Residue replacements in a nanobody against a nucleotidyl transferase domain protein

The target is a polymerase nucleotidyl transferase domain-containing protein from unclassified Bacteroidales.

Target sequence: MVSEYCIRILNENLPVMKEKYGVTGLCLYGSTARGDNNEDSDVDILVDMPPKIFLMSGLKNFLEQILCTSVDLVRRHSHLSAKFLNQISRDGIKIL

Starting nanobody, numbered sequentially along the chain: EVQLVESGGGLVQAGGSLRLSCVASGITISGRQMAWYRQPPGNERDWVATIVRELILYADSVKGRFTVSRDNAKNTLYLQMNSLEPEDTATYYCWDAPRGIWGQGTLVTVSS

A model of the two together, with the target as the first chain:
């Protein structure tokens, strides 16, 4: 089951993520995107944003606050494996 | 090569209805994640609705008034807008998630 809650909350907070954290892309992946998550699952998010540690830490905290759960935040970069990116292209839910 | 063309916008009185169309080319919309956004005059684009797999989700401001559907045979995504209010005035955009492609938009003006 795809997480309706996560999709709604992420879409409603796009302006803040774009303006405050420089987000230019955002994709939900993993068990939450496939709909096979449970209460112990992290919410896996792939993000396009500047490679600045303070922005990433701030965004992770913000996401955990609005989603009320643990977030595994990965920034898109050139060293991500093709296998990983292919799975996201296949199973991911793009928010931005 | 991927193009989205919105149509159906116009001037309508408050309380009225409009149906927007988004005709897609270069992609097949069946089962595809797509969305509607709107940009009120002088403001940022706001999320309106998303269709993903078996789910259709709406922003709180339009829930119960707007309905998303698609016609796979015509490769067209629809936004049925009922009980329109002046605050619904905006340029409405169709968005294709996998490619990140926007249409050029269609203007909806709701007069009081």
């Amino acid at each position: 089951m795809v997480s309706e809650y996560c999709i709604r909350i992420l879409n409603e907070n796009l302006p803040v993520m774009k303006e405050k954290y420089g987000v230019t892309g955002l994709c939900l992946y993993g068990s939450t995107a496939r709909g096979d998550n449970n209460e112990d699952s992290d919410v896996d998010i792939l993000v396009d944003m500047p490679p600045k540690i303070f922005l990433m830490s701030g965004l992770k905290n913000f996401l955990e606050q609005i989603l009320c759960t643990s977030v595994d935040l990965v920034r898109r970069h050139s060293h991500l494996s093709a296998k990983f990116l292919n799975q996201i292209s296949r199973d991911g839910i793009k928010i931005l | 090569e991927v193009q989205l063309v919105e149509s159906g916008g116009g001037l309508v009185q408050a309380g009225g209805s409009l149906r927007l169309s988004c005709v897609a080319s270069g992609i097949t919309i069946s089962g595809r994640q797509m969305a509607w956004y709107r940009q009120p005059p002088g403001n940022e684009r706001d999320w309106v609705a998303t269709i993903v797999r078996e789910l259709i989700l709406y922003a709180d401001s339009v829930k119960g008034r707007f309905t998303v559907s698609r016609d796979n045979a015509k490769n067209t995504l629809y936004l049925q807008m009922n009980s329109l209010e002046p605050e619904d005035t905006a340029t409405y955009y169709c968005w294709d998630a996998p490619r990140g492609i926007w249409g050029q938009g269609t203007l909806v003006t709701v007069s009081s």

All structures and binding outcomes here are computational predictions, and none has been measured.

Trial 1. What happens when the starting nanobody, our first template, receives L57A/P98Q in CDR2 and CDR3? Result: The variant is far superior by the score and becomes the template. Ala57 keeps leucine's contacts with target Glu4 and Ile7, while Gln98 loses proline's faint touch on target Lys94. The pose shifts: binder Leu55 gains target Ser3 and Ile7, and binder Gln33 settles against Lys94, although losses include the hydrogen bond from binder Tyr37 to target Asn11. A smaller residue 57 may let CDR2 sit closer to the target helix, but this trial alone cannot separate the two replacements.

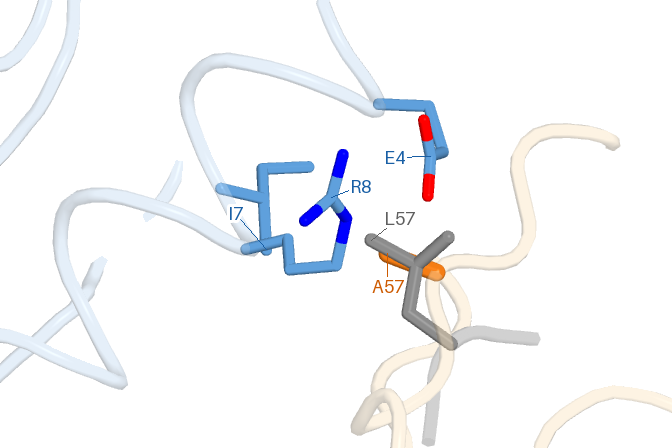
L57A beside target Glu4, Ile7 and Arg8, with the old side chain gray, the new one orange and target residues blue. Dashes in these pictures mark polar contacts in a single prediction; some don't hold up in repeat predictions, and the text doesn't count them.

Trial 2. Does removing a hydroxyl from CDR2 with Y58F matter? Result: The score is about level, and the template stays. Binder Tyr58 only grazes target Arg8, and phenylalanine is similarly peripheral, brushing Arg8 and Glu4. The hydroxyl appears to contribute little.

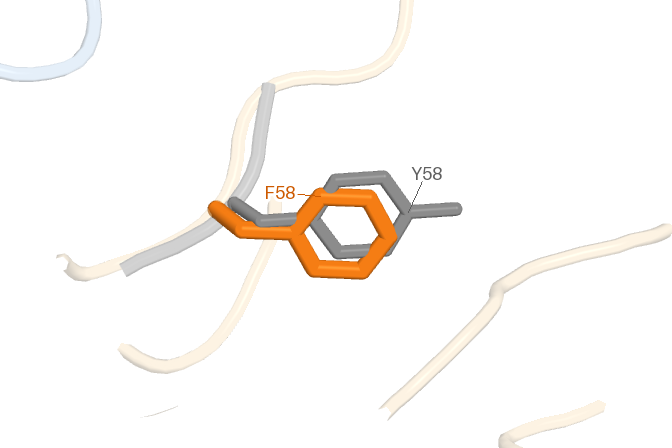
Y58F, with no target residue close enough to be drawn.

Trial 3. How does a larger hydrophobic side chain fare in CDR3, with A97L? Result: It is inferior by the score. Binder Ala97 rests against target Lys94 and hydrogen-bonds to it through its own backbone. Leucine loses that bond and only skims target Lys94 and Ile95, while binder Trp95 also comes off Lys94. The extra bulk probably holds the loop away from the target strand.

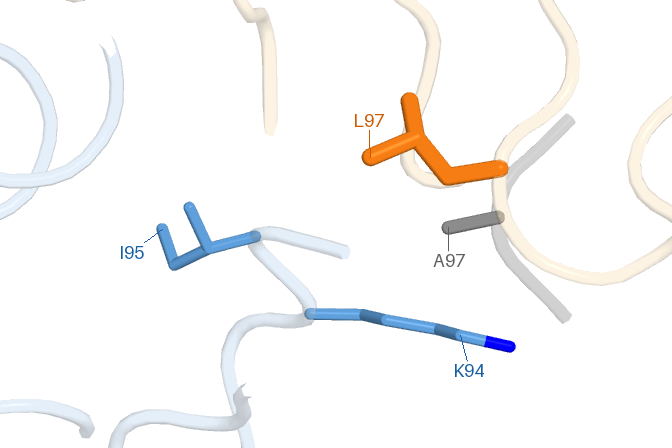
A97L with target Lys94 and Ile95.

Trial 4. What if L55N puts a polar amide of similar size in place of a CDR2 leucine? Result: By the score, this is inferior to the template. Leu55 lies against target Ser3, Glu4 and Ile7, whereas asparagine makes only glancing contact with Met1, Ser3 and Glu4. The salt bridge from binder Lys63 to Glu4 also goes. The start of this helix seems better served by a nonpolar partner.

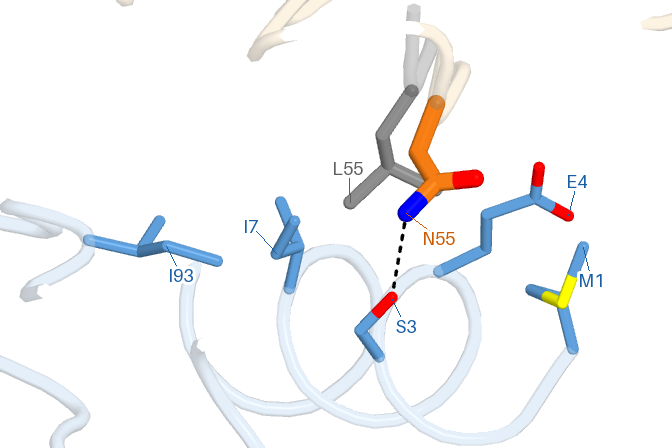
L55N among target Met1, Ser3, Glu4, Ile7 and Ile93.

Trial 5. What does I56V/A57R do, trimming one CDR2 residue and giving the next a positive charge? Result: The pair is far inferior by the score. In the template, binder Ile56 hardly reaches target Glu4, while Ala57 sits against Glu4 and Ile7. Arginine could in principle pair with the glutamate, but no reliable pose emerges. Crowding at position 57 is a plausible cause, though neither replacement is tested alone.

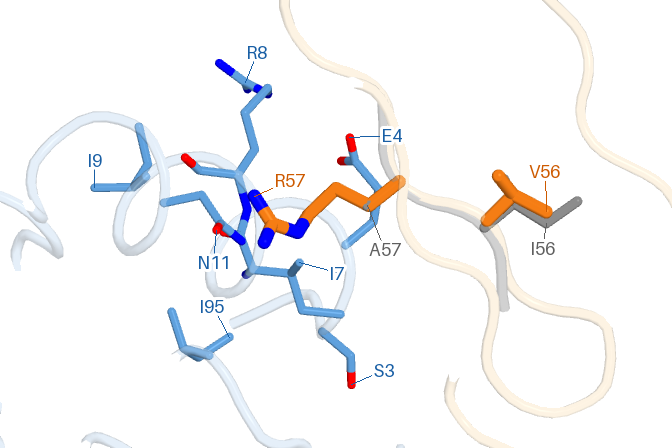
I56V/A57R laid onto the earlier design's pose, with target residues including Glu4, Ile7, Arg8 and Asn11.

Trial 6. And if T50I/I56F adds hydrophobic bulk at two CDR2 positions? Result: This design is far inferior by the score. Binder Thr50 lightly touches target Ile7 and Asn11, and binder Ile56 is just as marginal at target Glu4. The variant cannot be placed with confidence, so there are no new contacts to explain the loss or assign it to either replacement.

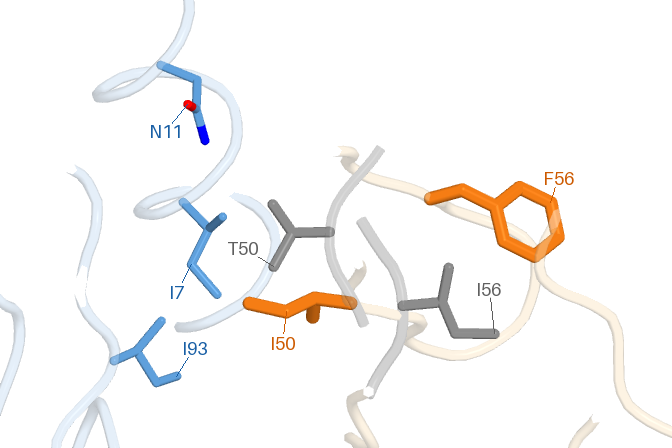
T50I/I56F with target Ile7, Asn11 and Ile93.

Trial 7. What follows when A57L restores the original leucine while binder Gln98 stays? Result: Leucine proves far inferior by the score. It still meets target Glu4 and Ile7, but binder Leu55 loses target Ser3 and Ile7, and binder Lys63 loses its salt bridge to Glu4. Several starting contacts return, including binder Trp47 against target Glu12. This isolates the value of alanine at position 57 and suggests that its small size lets neighboring residues settle onto the helix.

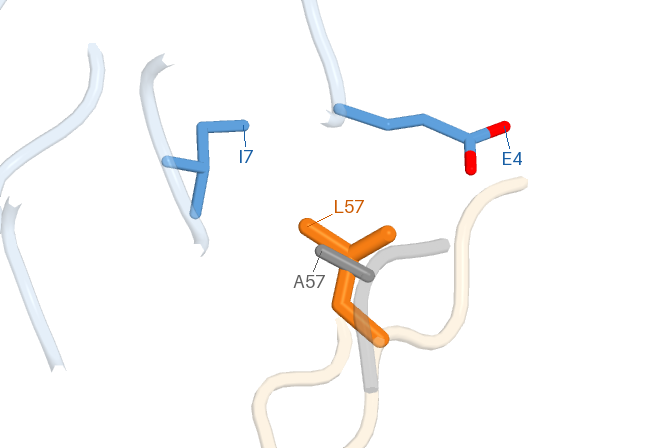
A57L against target Glu4 and Ile7.

Trial 8. How does CDR2 respond to an amide and an acid, L55Q/Y58E? Result: The combination is inferior by the score. Gln55 hydrogen-bonds to target Ser3 but gives up leucine's packing across Ser3, Glu4 and Ile7. Glu58, like the tyrosine before it, merely brushes target Arg8 and forms no salt bridge. One hydrogen bond may not repay the lost packing, although either replacement could contribute.

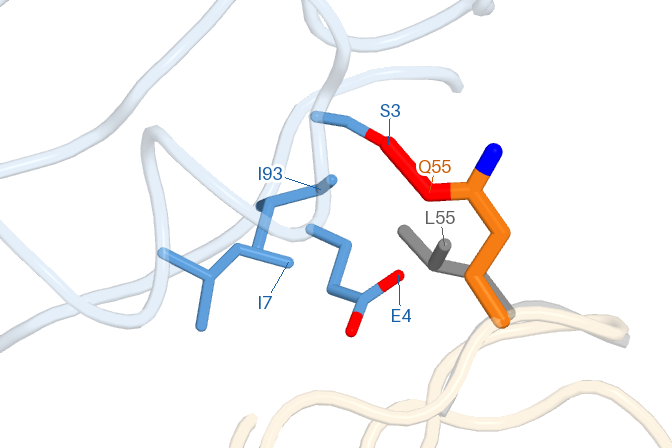
L55Q with target Ser3, Glu4, Ile7 and Ile93.

Trial 9. What about a short acidic side chain, A57D? Result: By the score it is far inferior. Alanine's contact with target Glu4 and Ile7 gives way to a complex with no dependable pose. A reasonable inference is that aspartate is too large and polar beside Ile7, with repulsion from Glu4 adding to the cost.

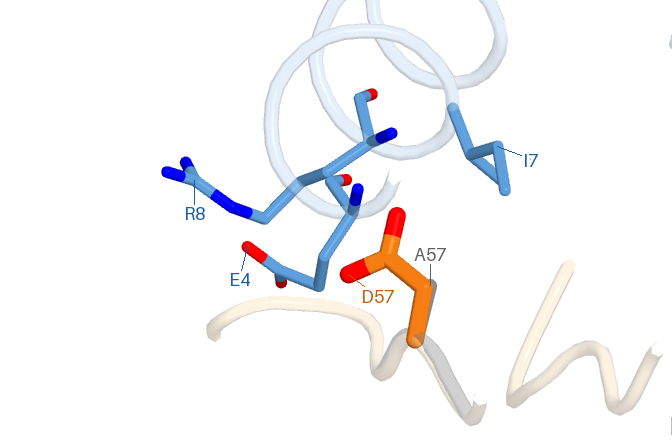
A57D laid onto the earlier design's pose, beside target Glu4, Ile7 and Arg8.

Trial 10. Where does R53Q/Y58F, removing a charge and a hydroxyl from CDR2, leave the design? Result: It is inferior to the template by the score. Binder Arg53 hydrogen-bonds to the backbone of target Ala33, whereas the shorter glutamine finds no lasting partner. Phe58 skims target Glu4, Arg8 and Glu12, and binder Leu55 loses target Ile7. Since Y58F alone makes little difference, losing the arginine is the likelier cause.

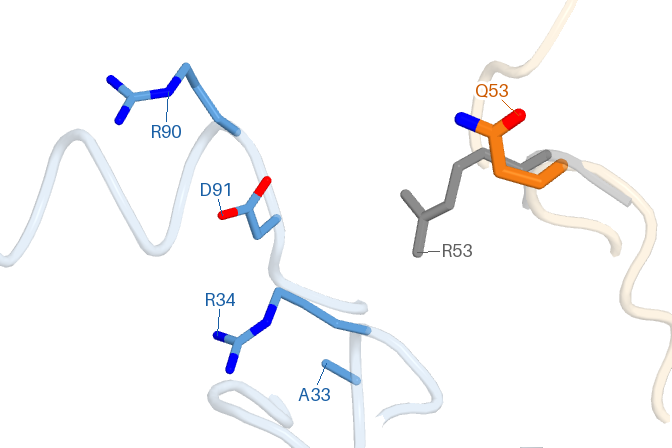
R53Q near target Ala33, Arg34, Arg90 and Asp91.

Trial 11. What does an imidazole ring do at the same position, with R53H? Result: Histidine is inferior by the score. The hydrogen bond to the backbone of target Ala33 disappears, and no stable contact takes its place. Histidine can donate hydrogen bonds but, like glutamine, probably lacks the reach that arginine supplies here.

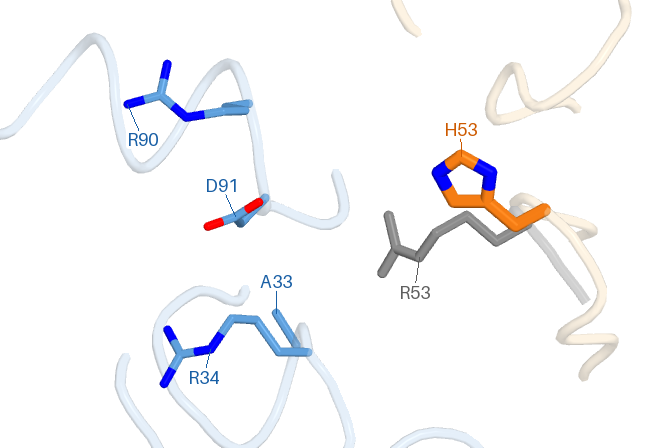
R53H near target Ala33, Arg34, Arg90 and Asp91.

Trial 12. Suppose I56D/A57N makes two adjacent CDR2 residues polar: what then? Result: The variant is far inferior by the score. The template touches target Glu4 faintly through Ile56, and Glu4 and Ile7 closely through Ala57, but the variant has no trustworthy placement. Asparagine may overfill alanine's space, and aspartate may repel Glu4. The trial cannot distinguish these effects.

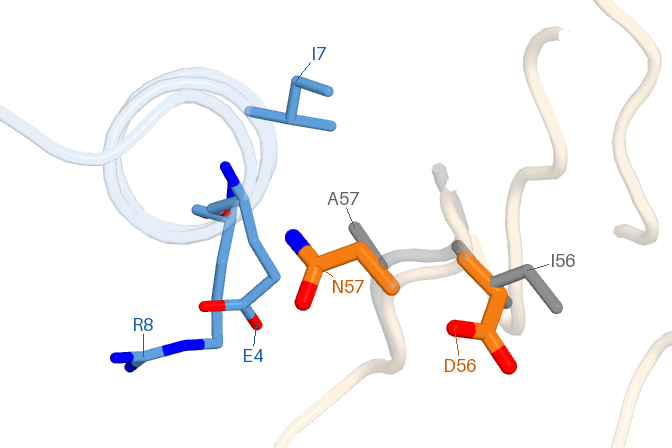
I56D/A57N laid onto the earlier design's pose, with target Glu4, Ile7 and Arg8.

Trial 13. How does I56L/A57D compare, pairing a conservative replacement with an acid? Result: It is far inferior to the template by the score. No convincing pose is found to succeed the one in which binder Ala57 meets target Glu4 and Ile7. A57D alone behaves the same way, so it probably suffices to explain the loss, and leucine at position 56 offers no rescue.

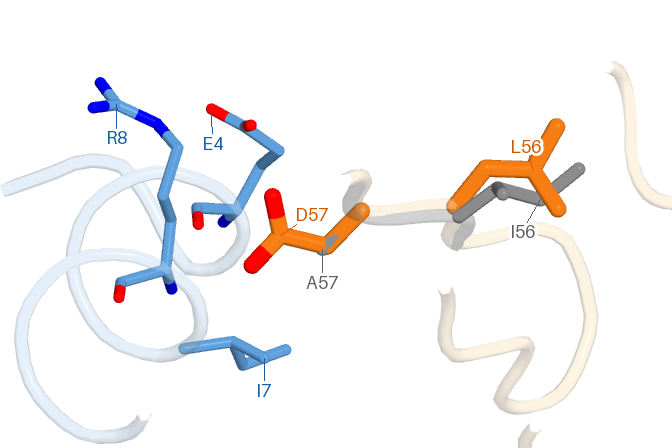
I56L/A57D laid onto the earlier design's pose, with target Glu4, Ile7 and Arg8.

Trial 14. What comes of L55V, which shortens a CDR2 side chain while keeping it nonpolar? Result: Valine is superior by the score, and this design becomes the template. Of leucine's target partners, Ser3, Glu4 and Ile7, it retains only Glu4. Binder Lys63 loses its salt bridge to Glu4, and binder Ala97 loses its hydrogen bond and packing with target Lys94. These losses do not explain the gain. Taken with the asparagine and glutamine variants, the outcome suggests that nonpolar character matters more here than breadth of contact.

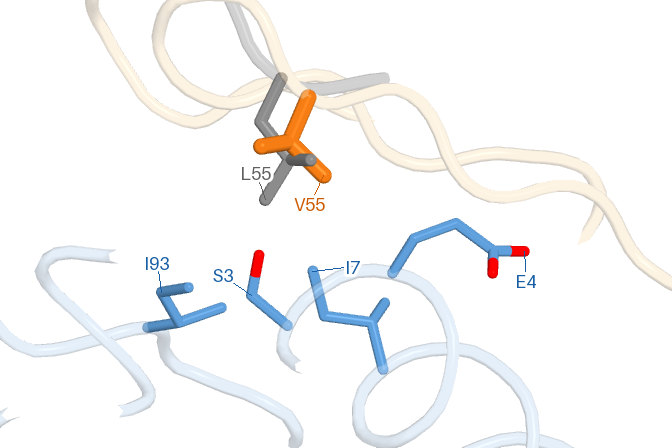
L55V with target Ser3, Glu4, Ile7 and Ile93.

Trial 15. What if Q33W/W95Q exchanges an amide and an indole between CDR1 and CDR3? Result: The exchange is far inferior by the score. Binder Gln33 lies against target Ile93 and Lys94 and hydrogen-bonds to the Lys94 backbone, while binder Trp95 also leans on Lys94. The variant yields no reliable pose. Tryptophan may be unable to reproduce glutamine's fit along the strand, but the loss of the ring at position 95 could matter too.

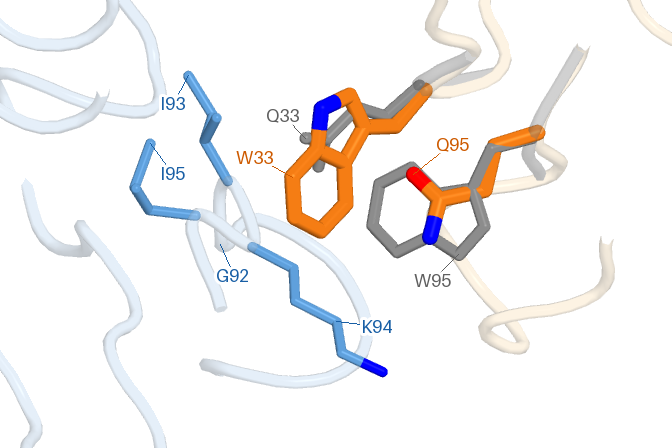
Q33W/W95Q laid onto the earlier design's pose, along target Gly92, Ile93, Lys94 and Ile95.

Trial 16. What is the effect of moving an aromatic ring one place along CDR2, with Y58S/A59Y? Result: The design is inferior by the score. Ser58 keeps only a faint contact with target Arg8. Tyr59 rests against target Glu12, which alanine scarcely reaches, but binder Asp60 loses its salt bridge to Arg8. That charge pair may be worth more than the added packing, though neither replacement can be singled out.

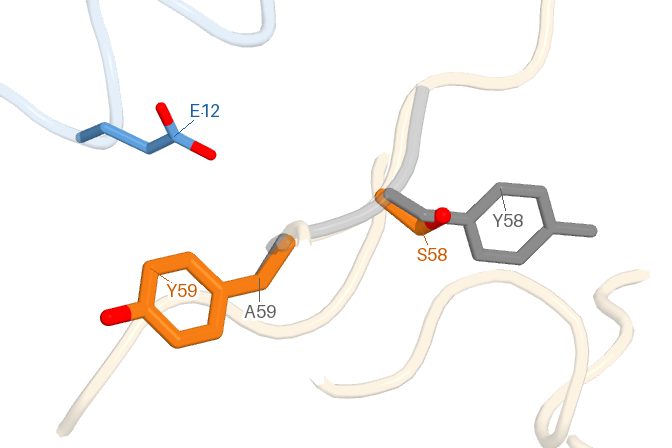
Y58S/A59Y beside target Glu12.

Trial 17. How does CDR3 take W95Y/Q98P, a smaller aromatic together with the original proline? Result: The pair is superior by the score, and both replacements are carried forward. Tyr95 touches target Lys94 more lightly than tryptophan does, and position 98 has no persistent target contact before or after. Binder Ala97, however, regains its backbone hydrogen bond to Lys94. The smaller ring, proline's stiffness or both may position the loop for that bond.

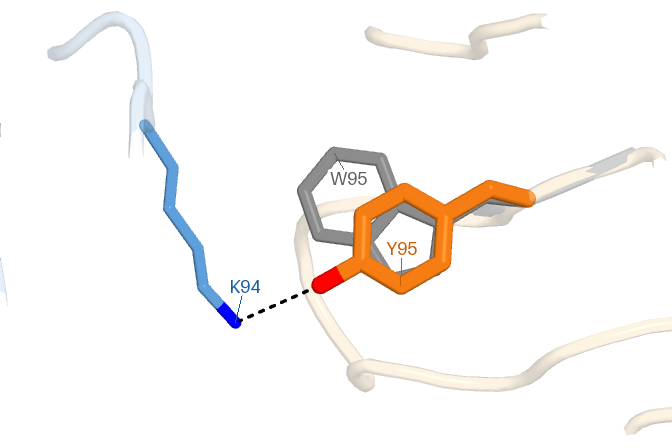
W95Y beside target Lys94.

The best design overall carries L55V/A57 in CDR2 and Tyr95 in CDR3, which relative to the start is L55V/L57A/W95Y, with position 98 back at proline. It is far superior to the starting nanobody by the score, and its interface is predicted with confidence.

Final sequence: EVQLVESGGGLVQAGGSLRLSCVASGITISGRQMAWYRQPPGNERDWVATIVREVIAYADSVKGRFTVSRDNAKNTLYLQMNSLEPEDTATYYCYDAPRGIWGQGTLVTVSS

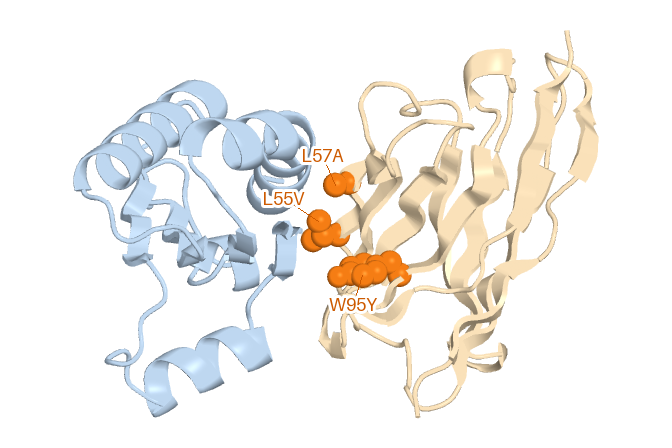
The whole final complex, with the target pale blue, the binder pale orange and side chains that differ from the start as orange spheres.

What, then, does this target want from a binder? Against its Glu4 and Ile7, the predictions favor a compact, nonpolar CDR2 surface, above all alanine at binder position 57, with valine at 55. Along the target strand they favor binder Gln33 and Val52 against Ile93, hydrogen bonds to target Lys94 from Gln33 and the backbone of a small Ala97, and binder Tyr95 together with Pro98. Position 53 does best with arginine, a long donor that reaches the backbone of target Ala33. The framework completes the modelled interface, with binder Trp47 against target Arg8 and Asn11, and binder Asp60 and Lys63 forming salt bridges to target Arg8 and Glu4, respectively.

The predictions disfavor bulk or charge at binder position 57, polar amides at 55, shorter side chains at 53 and leucine at 97. They also argue against enlarging 50 and 56 together, exchanging the residues at 33 and 95, and moving the ring from 58 to 59.